Interviewer: The target is an anti-sigma factor from Actinospica, possibly just one domain of it: MAELTVLADKDYLPLARISAMQVAALLQLPLPQVADLRLAVDEACTTFLVAAPGRSVEPAAVSGGRLYLCYDRYPDHLLVTVRGAAPAMWPAQDELGWEMLQAVAASVGTEVADGIGTLTFIEPLEP

The starting nanobody, numbered sequentially rather than by an antibody scheme, is: DVQLVESGGGLVQPGGSLRLSCAASESISGIRILAWYRQGPGEQRELVAVIRSDGHPGYADSVKGRFTISRDNAKNMVYLLMSNLRPEDTAVYYCNRHDFGPWGQGTQVTVSS

Predicted starting complex, target first:
């Protein structure tokens, strides 16, 4: 299990990407799955940073808020949770990144409660 | 690891069409997503189109309605049919399954008027 908090800002996304690669290394995932996890985490975090068209003066990436990432290992999967302030129209639909997230991750779920978005997904682990 | 080799680029006039090909060294039937990226002069590499293992495509707004991505799992090929090409589509095009290396040599598309 691992947790990290980064500023909800595009300049700090590389830290989230590195965390995904390090978790994948700790789990000894095959290289293709390392790439899938990195891509999934990157896209998941990005959904919190993209402003809806015509809705916001500033992109969510410039907010003073934080993104919280949590990695939970289970026998047959890794659960990843990303939480932060939900932008208007979160998660953005029809974006290319959303398509990539759904393709490389399983059980993608989203929830908004009191302006806080929670995005979860899993990566399967070999038994 | 799967190696991906791009081909089919060339010089075309605005409004023209090209079909790019991406040949895989191994079976692609189990690869969840394949993508075309491009990098224009002095620009960062950008995602252009994706295609899922079930054939569902996705496109960047800049190319929607003009480009078509497809995959042929039996031939281990990914294609990008580009129509109504514009000068801003000039770039080296890359096929990959993610946004970090290794990258192939790519294939140059030049749209000049």
């Amino acid at each position: 299990m691992a947790e990290l908090t980064v500023l909800a800002d595009k300049d700090y996304l590389p830290l989230a990407r590195i965390s995904a690669m390090q978790v994948a290394a700790l789990l000894q995932l095959p290289l293709p799955q390392v790439a899938d996890l990195r891509l999934a985490v990157d896209e998941a975090c990005t959904t919190f940073l993209v402003a809806a068209p015509g809705r916001s003066v500033e992109p969510a990436a410039v907010s003073g808020g934080r993104l919280y990432l949590c990695y939970d290992r289970y026998p047959d999967h890794l659960l990843v949770t990303v939480r932060g302030a939900a932008p208007a129209m979160w998660p953005a639909q029809d974006e290319l990144g959303w398509e990539m997230l759904q393709a490389v991750a399983a059980s993608v779920g989203t929830e908004v409660a009191d302006g806080i978005g929670t995005l979860t997904f899993i990566e399967p682990l070999e038994p | 690891d799967v190696q991906l080799v791009e081909s089919g680029g060339g010089l075309v006039q605005p409004g023209g069409s090209l079909r790019l090909s991406c040949a895989a060294s191994e079976s692609i039937s189990g690869i969840r997503i394949l993508a075309w990226y491009r990098q224009g002069p002095g620009e960062q590499r950008e995602l252009v189109a994706v295609i899922r293992s079930d054939g569902h495509p996705g496109y960047a707004d800049s190319v929607k309605g003009r480009f078509t991505i497809s995959r042929d799992n039996a031939k281990n090929m990914v294609y990008l049919l580009m129509s109504n090409l514009r000068p801003e589509d000039t770039a080296v095009y890359y096929c990959n399954r993610h946004d970090f290396g290794p990258w192939g040599q790519g294939t140059q598309v030049t749209v000049s008027s």

Designer: All structures and binding effects here are computed predictions, not measurements.

Interviewer: Would I33L/G58R help or hurt the interaction with the target?

Designer: Hurt, the prediction says. In the parent sequence, Ile33 in CDR1 rests against the target's Met100, Ala103 and Val104, while Gly58 in CDR2 grazes its Leu96. The variant has no reliable pose, so the contacts can't show which substitution is responsible.

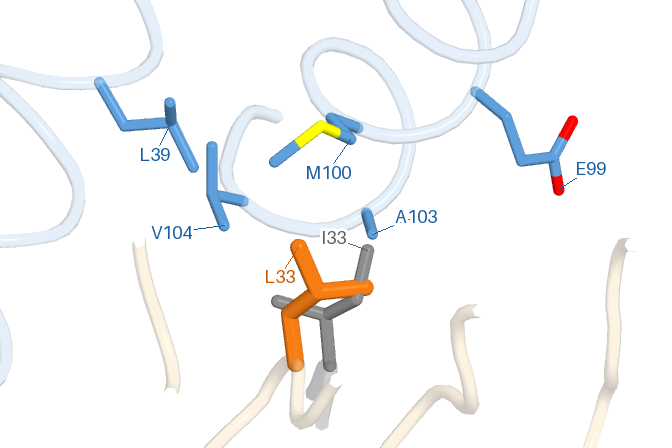
I33L near target Met100, Ala103 and Val104, with the old side chain gray, the new one orange and target residues blue. Here and below, any dashes link polar atoms that lie close in one sampled model; the text goes by what most predictions agree on, which may be fewer bonds.

Interviewer: Is R52K/G58R likely to hurt the interaction?

Designer: Yes, it likely hurts a lot. Arg52 in CDR2 forms a salt bridge with target Glu99 and touches Ala103. Lysine keeps the charge with less reach, and position 58 adds another positive charge, but no dependable placement emerges.

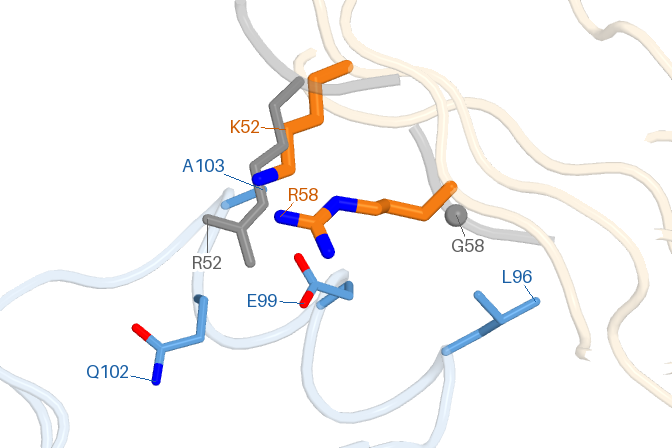
R52K/G58R beside target Leu96, Glu99 and Ala103.

Interviewer: Does binding survive R32F/I33S/H56D/R97F intact?

Designer: No, it is predicted to weaken sharply, with no settled pose. Binder Arg32 pairs with target Glu123 and hydrogen-bonds to the Val104 backbone; a phenylalanine side chain does neither. Ser33 gives up hydrophobic bulk, Asp56 puts an acid near target Glu99, and Phe97 replaces an arginine resting on target Pro32. Any of these could contribute.

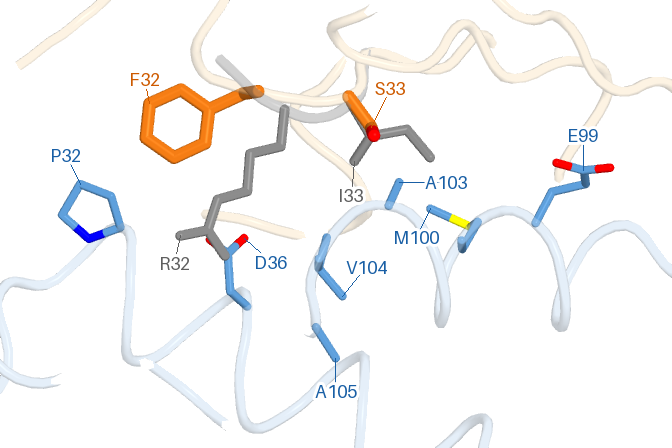
R32F/I33S overlaid on the parent pose, near target Met100, Ala103 and Val104.

Interviewer: I'm thinking about G58D/R97Y. Worth it?

Designer: Probably not; binding is predicted to fall. Binder Asp58 would sit near the target's acidic Glu99, while Tyr97 removes a positive charge from CDR3 beside target Pro32. Repulsion is plausible, though the pose is too uncertain to confirm it.

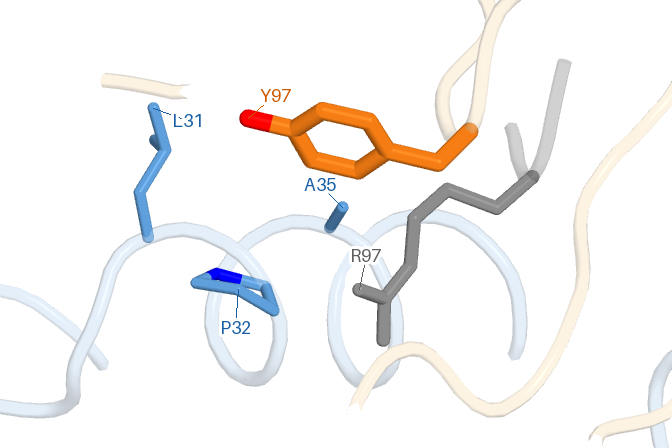
R97Y beside target Leu31, Pro32 and Ala35.

Interviewer: Can I order R32K/G58R without worrying about losing binding?

Designer: Yes, predicted binding improves greatly. Binder Lys32 trades arginine's Glu123 bridge and backbone hydrogen bond for a salt bridge with target Asp36, still touching Ala103 and Val104. Binder Arg58 bridges to target Glu99, which the binder's Ile33 and Val50 now also touch, and binder Phe100 reaches target Arg17. Since G58R also appears in two weaker designs, any benefit seems to depend on its companions. This becomes the parent sequence.

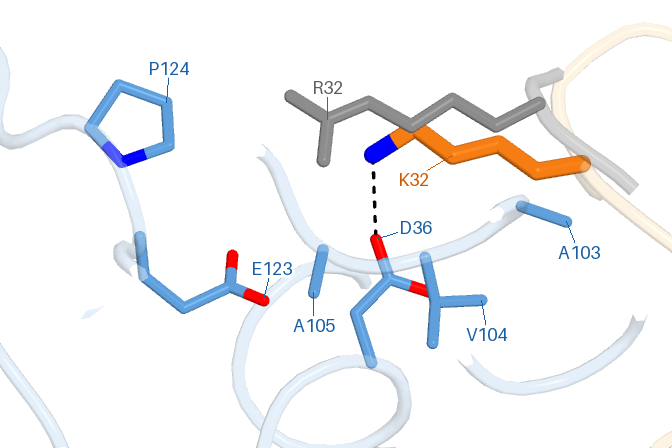
R32K among target Asp36, Ala103, Val104 and Glu123.

Interviewer: Is the G30A/I33L variant predicted to improve on the parent sequence?

Designer: No, it is a big step backward. Gly30 in CDR1 has no consistent contact, while Ile33 lies against target Glu99, Met100 and Ala103. Alanine restricts the backbone and leucine branches differently, which might disturb the loop, but no trustworthy pose is available to check.

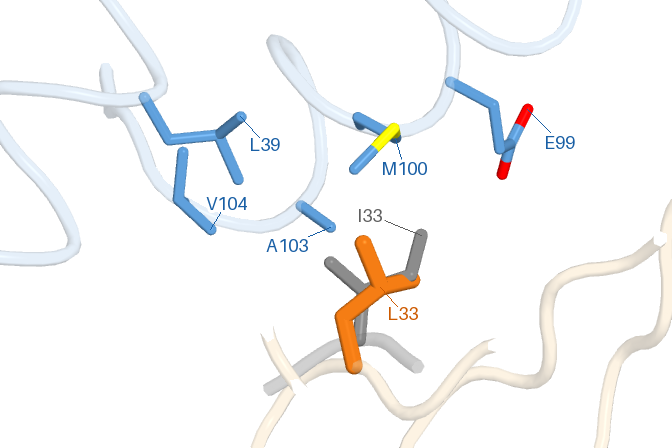
I33L facing target Glu99, Met100 and Ala103.

Interviewer: Would Y59L/R97K/D99E/F100D help or hurt?

Designer: Hurt badly, by prediction, leaving the placement unresolved. The binder's Tyr59 and Arg97 make only glancing contacts, but its Phe100 lies against target Arg17, Arg38, Leu39 and Asp42. Swapping that ring for an acid, while position 99 stays negative near target Asp42 and Glu43, may cost packing and add repulsion.

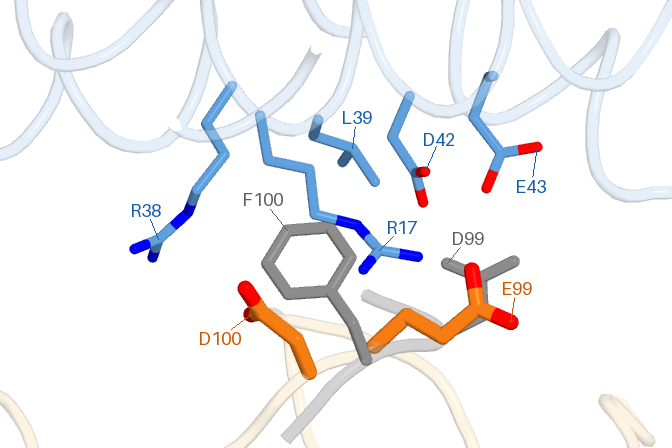
D99E/F100D near target Arg38, Leu39, Asp42 and Glu43.

Interviewer: Could you tell me whether V50M/F100Y is likely to hurt?

Designer: Yes, it likely hurts considerably. Val50 in CDR2 fits against target Leu96, Glu99 and Met100, where methionine may be too long. Tyrosine adds a hydroxyl to the binder's ring near target Asp42. Without a credible pose, the cause stays open.

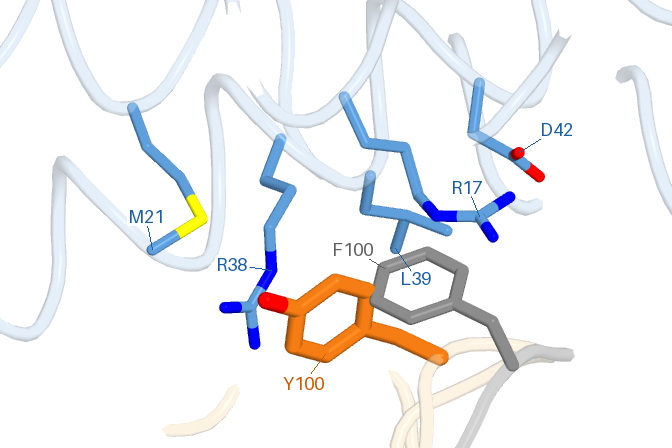
F100Y overlaid on the parent pose, near target Arg17, Arg38, Leu39 and Asp42.

Interviewer: Does binding come through K32R/R52K/R58G/F100T intact?

Designer: No, a steep decline is expected, and the pose is uncertain. This reverses both substitutions carried so far, including the arginine that bridges to target Glu99. It also shortens binder residue 52 and removes the Phe100 ring, so several contacts are at risk together.

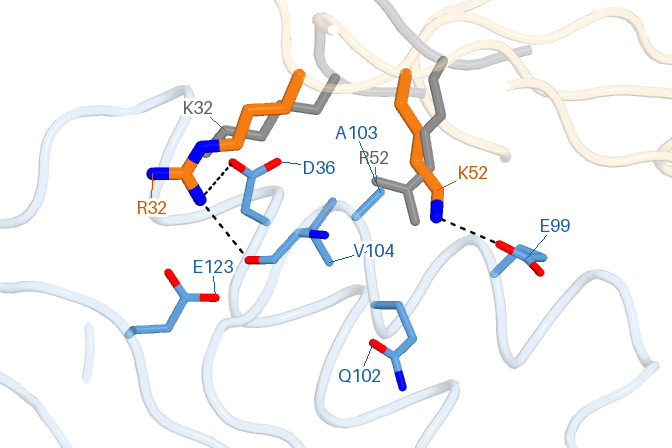
K32R/R52K with target Asp36, Glu99, Ala103 and Val104.

Interviewer: What about G30A/I33L/R52K/H98Y? Worth trying?

Designer: Probably, yes. A gain in binding is predicted, with a shifted pose. In CDR3, His98 only brushes the target, whereas Tyr98 settles against its Leu39, Leu96 and Met100, a hydrophobic patch suited to a larger ring. Binder Ala30 meets target Pro32, Leu33 covers target Met100, Ala103 and Val104, and Lys52 keeps the Glu99 bridge. Binder Arg58 gains target Leu96, while Val50 loses its packing.

G30A/I33L fares poorly without the other two, so the combination appears to matter. All four enter the parent sequence.

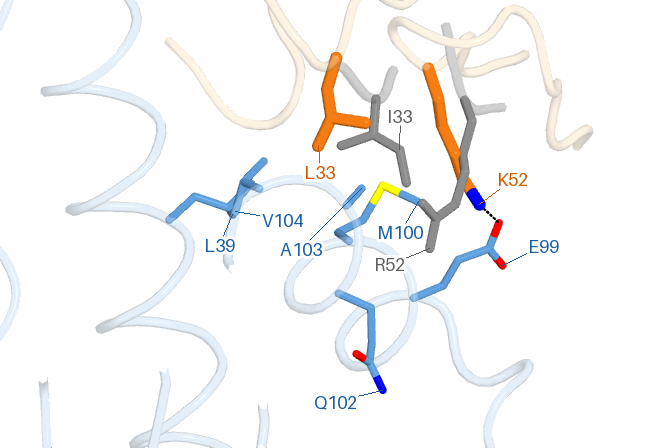
I33L/R52K against target Glu99, Met100, Ala103 and Val104.

Interviewer: Can I order A30G/K32R/R58G/Y98H without losing binding?

Designer: No, binding likely drops a long way, and no clear pose remains. These reversions remove the binder's methyl against target Pro32, its lysine at Asp36 and its tyrosine on the hydrophobic patch. They also remove Arg58, which in the parent sequence both bridges to target Glu99 and hydrogen-bonds to the backbone of loop residue Asp94.

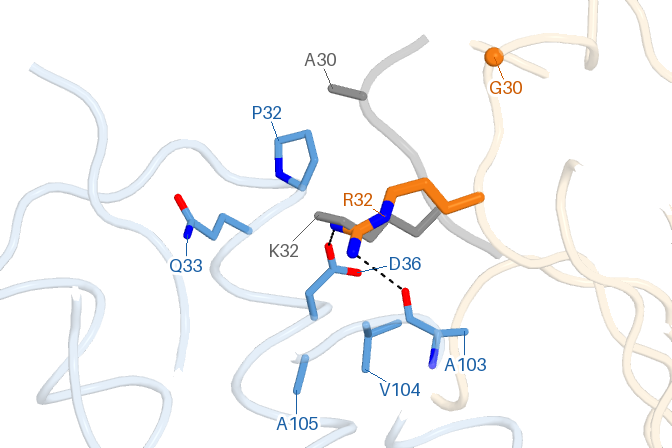
A30G/K32R near target Pro32, Asp36 and Val104.

Interviewer: Is A30K/I31N predicted to be an improvement?

Designer: No, a major setback. Binder Ala30 sits against target Pro32, where a long, charged lysine may fit poorly. Binder Ile31 has no lasting target contact but might support CDR1's shape. Both ideas are guesses, since the variant can't be placed reliably.

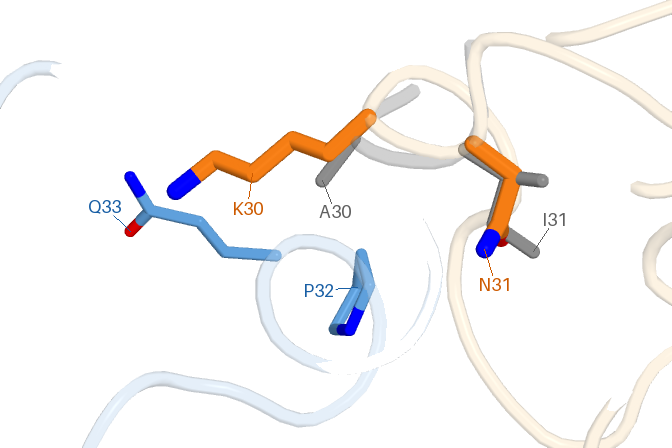
A30K/I31N beside target Pro32 and Gln33.

Interviewer: Would S29F/I31V/K32R/R58G help or hurt?

Designer: It is predicted to hurt severely, with no convincing pose. The binder's Ser29 and Ile31 hold no regular contacts, whereas its Lys32 and Arg58 pair with target Asp36 and Glu99. Disturbing those pairs is the likelier explanation, though the other substitutions could reshape CDR1.

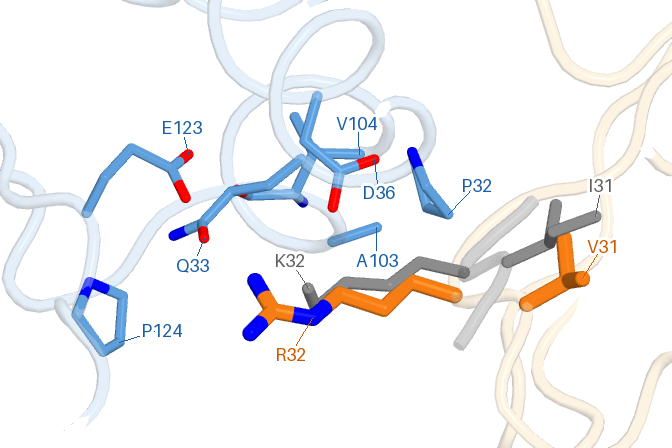
I31V/K32R near target Pro32, Asp36 and Val104.

Interviewer: Is K32R/Y98H likely to hurt the interaction?

Designer: Yes, likely by a wide margin, and the placement becomes doubtful. Arginine keeps the charge, but its broad tip may suit the site between target Asp36 and Val104 less well. Histidine offers target Leu39, Leu96 and Met100 a smaller, more polar ring. Their effects can't be separated here.

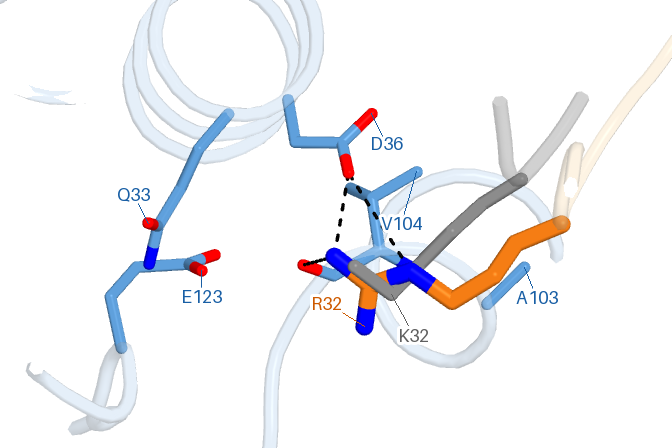
K32R beside target Asp36, Val104 and Glu123.

Interviewer: Does binding survive K32S/R97V/Y98G/D99R?

Designer: No, modelled binding weakens drastically, with no stable pose. Replacing binder Asp99 with arginine could relieve repulsion from target Asp42 and Glu43, and Arg97 has little contact to lose. But Ser32 can't form the salt bridge to target Asp36 and Gly98 has no ring, which may mask any benefit.

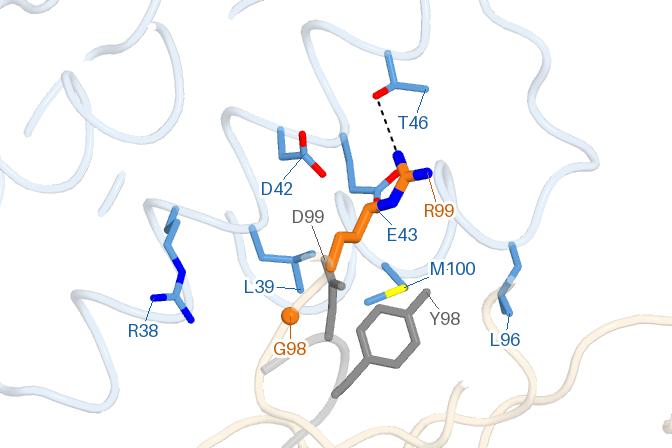
Y98G/D99R near target Leu39, Asp42, Glu43 and Met100.

Interviewer: I'm considering V50I/R58Y/R97L/Y98A. Worth it?

Designer: Probably not; a large fall in binding is predicted. Binder Ile50 gains packing on target Leu96 and Met100. Binder Tyr58 still touches target Leu96 and hydrogen-bonds to Glu99, but loses the salt bridge and the Asp94 backbone bond. Leu97 has no steady contact, and Ala98 only skims target Leu39. The added packing apparently can't replace the lost charge pair and ring.

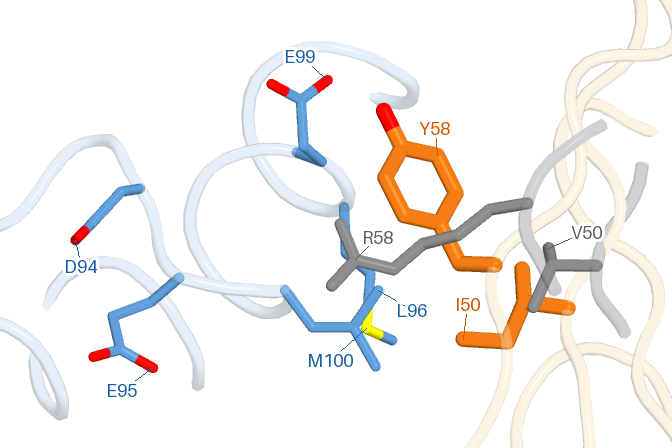
V50I/R58Y with target Asp94, Leu96, Glu99 and Met100.

Interviewer: Can I order L33V/Y98H without worrying about binding?

Designer: No, binding likely drops substantially. The shorter Val33 keeps target Met100 and Ala103 but loses Val104, and His98 makes only slight contact with target Leu39 and Met100. The pose shifts: the binder's Val50 and framework Leu47 gain packing, while Ala30 leaves target Pro32 and Arg58 leaves Leu96. The two smaller side chains seem to fill this surface less well.

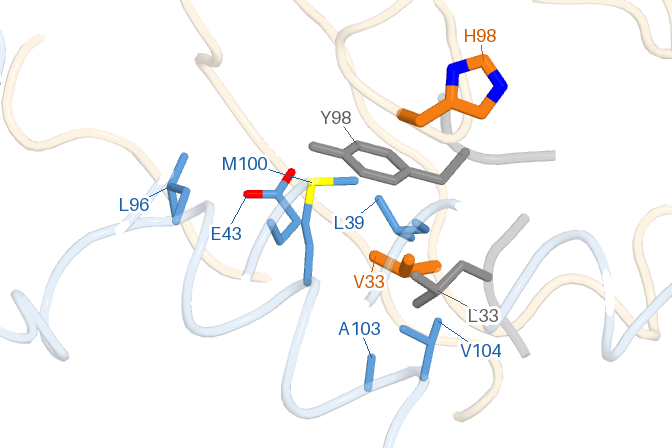
L33V/Y98H facing target Leu39, Leu96, Met100 and Val104.

Interviewer: Is K52N/R58M predicted to beat the parent sequence?

Designer: No, it falls far behind, without a dependable pose. Both CDR2 residues form salt bridges with target Glu99, and both replacements are neutral. Methionine retains length but not charge, which suggests that packing alone is insufficient here.

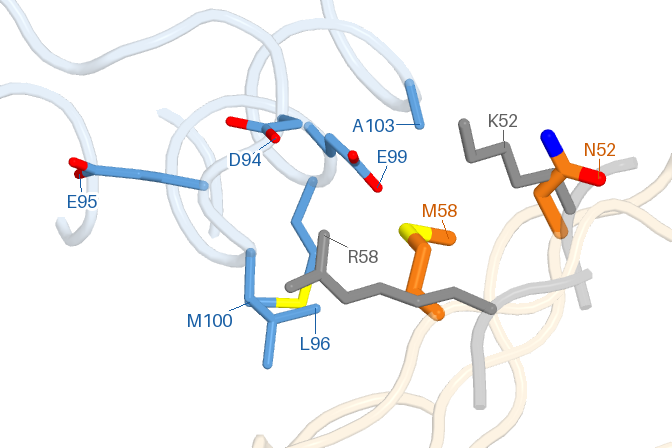
K52N/R58M near target Asp94, Leu96 and Glu99.

Interviewer: Would R58V/Y98R help or hurt?

Designer: Hurt heavily, according to the prediction. Valine can't reproduce arginine's bonds to target Asp94 and Glu99, and binder Arg98 would bring a charge to the hydrophobic patch. Either might explain it, but the pose is too uncertain to say.

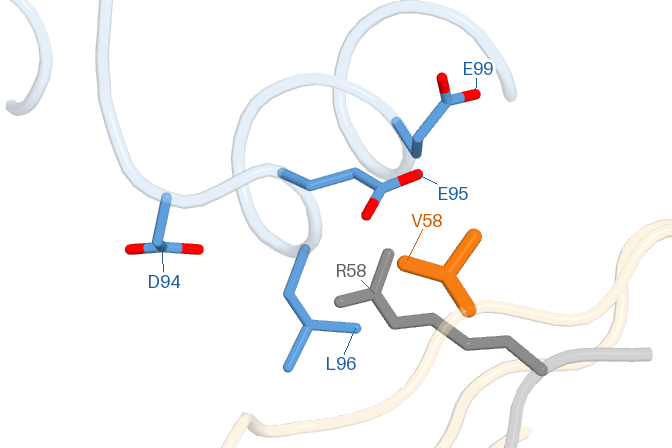
R58V beside target Asp94, Leu96 and Glu99.

Interviewer: Which design comes out best overall?

Designer: The one carrying G30A/R32K/I33L/R52K/G58R/H98Y, predicted to bind far better than the start, with a confidently modelled interface: DVQLVESGGGLVQPGGSLRLSCAASESISAIKLLAWYRQGPGEQRELVAVIKSDGHPRYADSVKGRFTISRDNAKNMVYLLMSNLRPEDTAVYYCNRYDFGPWGQGTQVTVSS

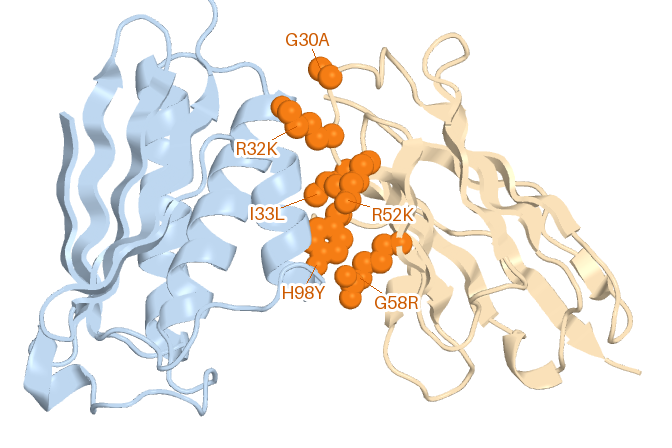
The final complex, with the target pale blue, the binder pale orange and side chains that differ from the start as orange spheres.

Interviewer: What does this target want from a binder?

Designer: The predictions favor hydrophobic packing on its helices, flanked by positive charges. For packing, they favor binder Tyr98 on target Leu39, Leu96 and Met100, and Leu33 on Met100, Ala103 and Val104, supported by a small Ala30 at target Pro32 and framework Leu47 at Leu96. For charge, they favor binder Lys32 at target Asp36, with Lys52 and Arg58 at Glu99, the arginine also reaching the Asp94 backbone.

They argue against neutralizing those charges, restoring arginine at 32, shrinking residues 33 and 98, or charging 98. Binder Asp99 remains near the acidic target Asp42 and Glu43, and whether replacing it helps is unresolved. Every design changes several positions together, so these preferences are best supported as a set.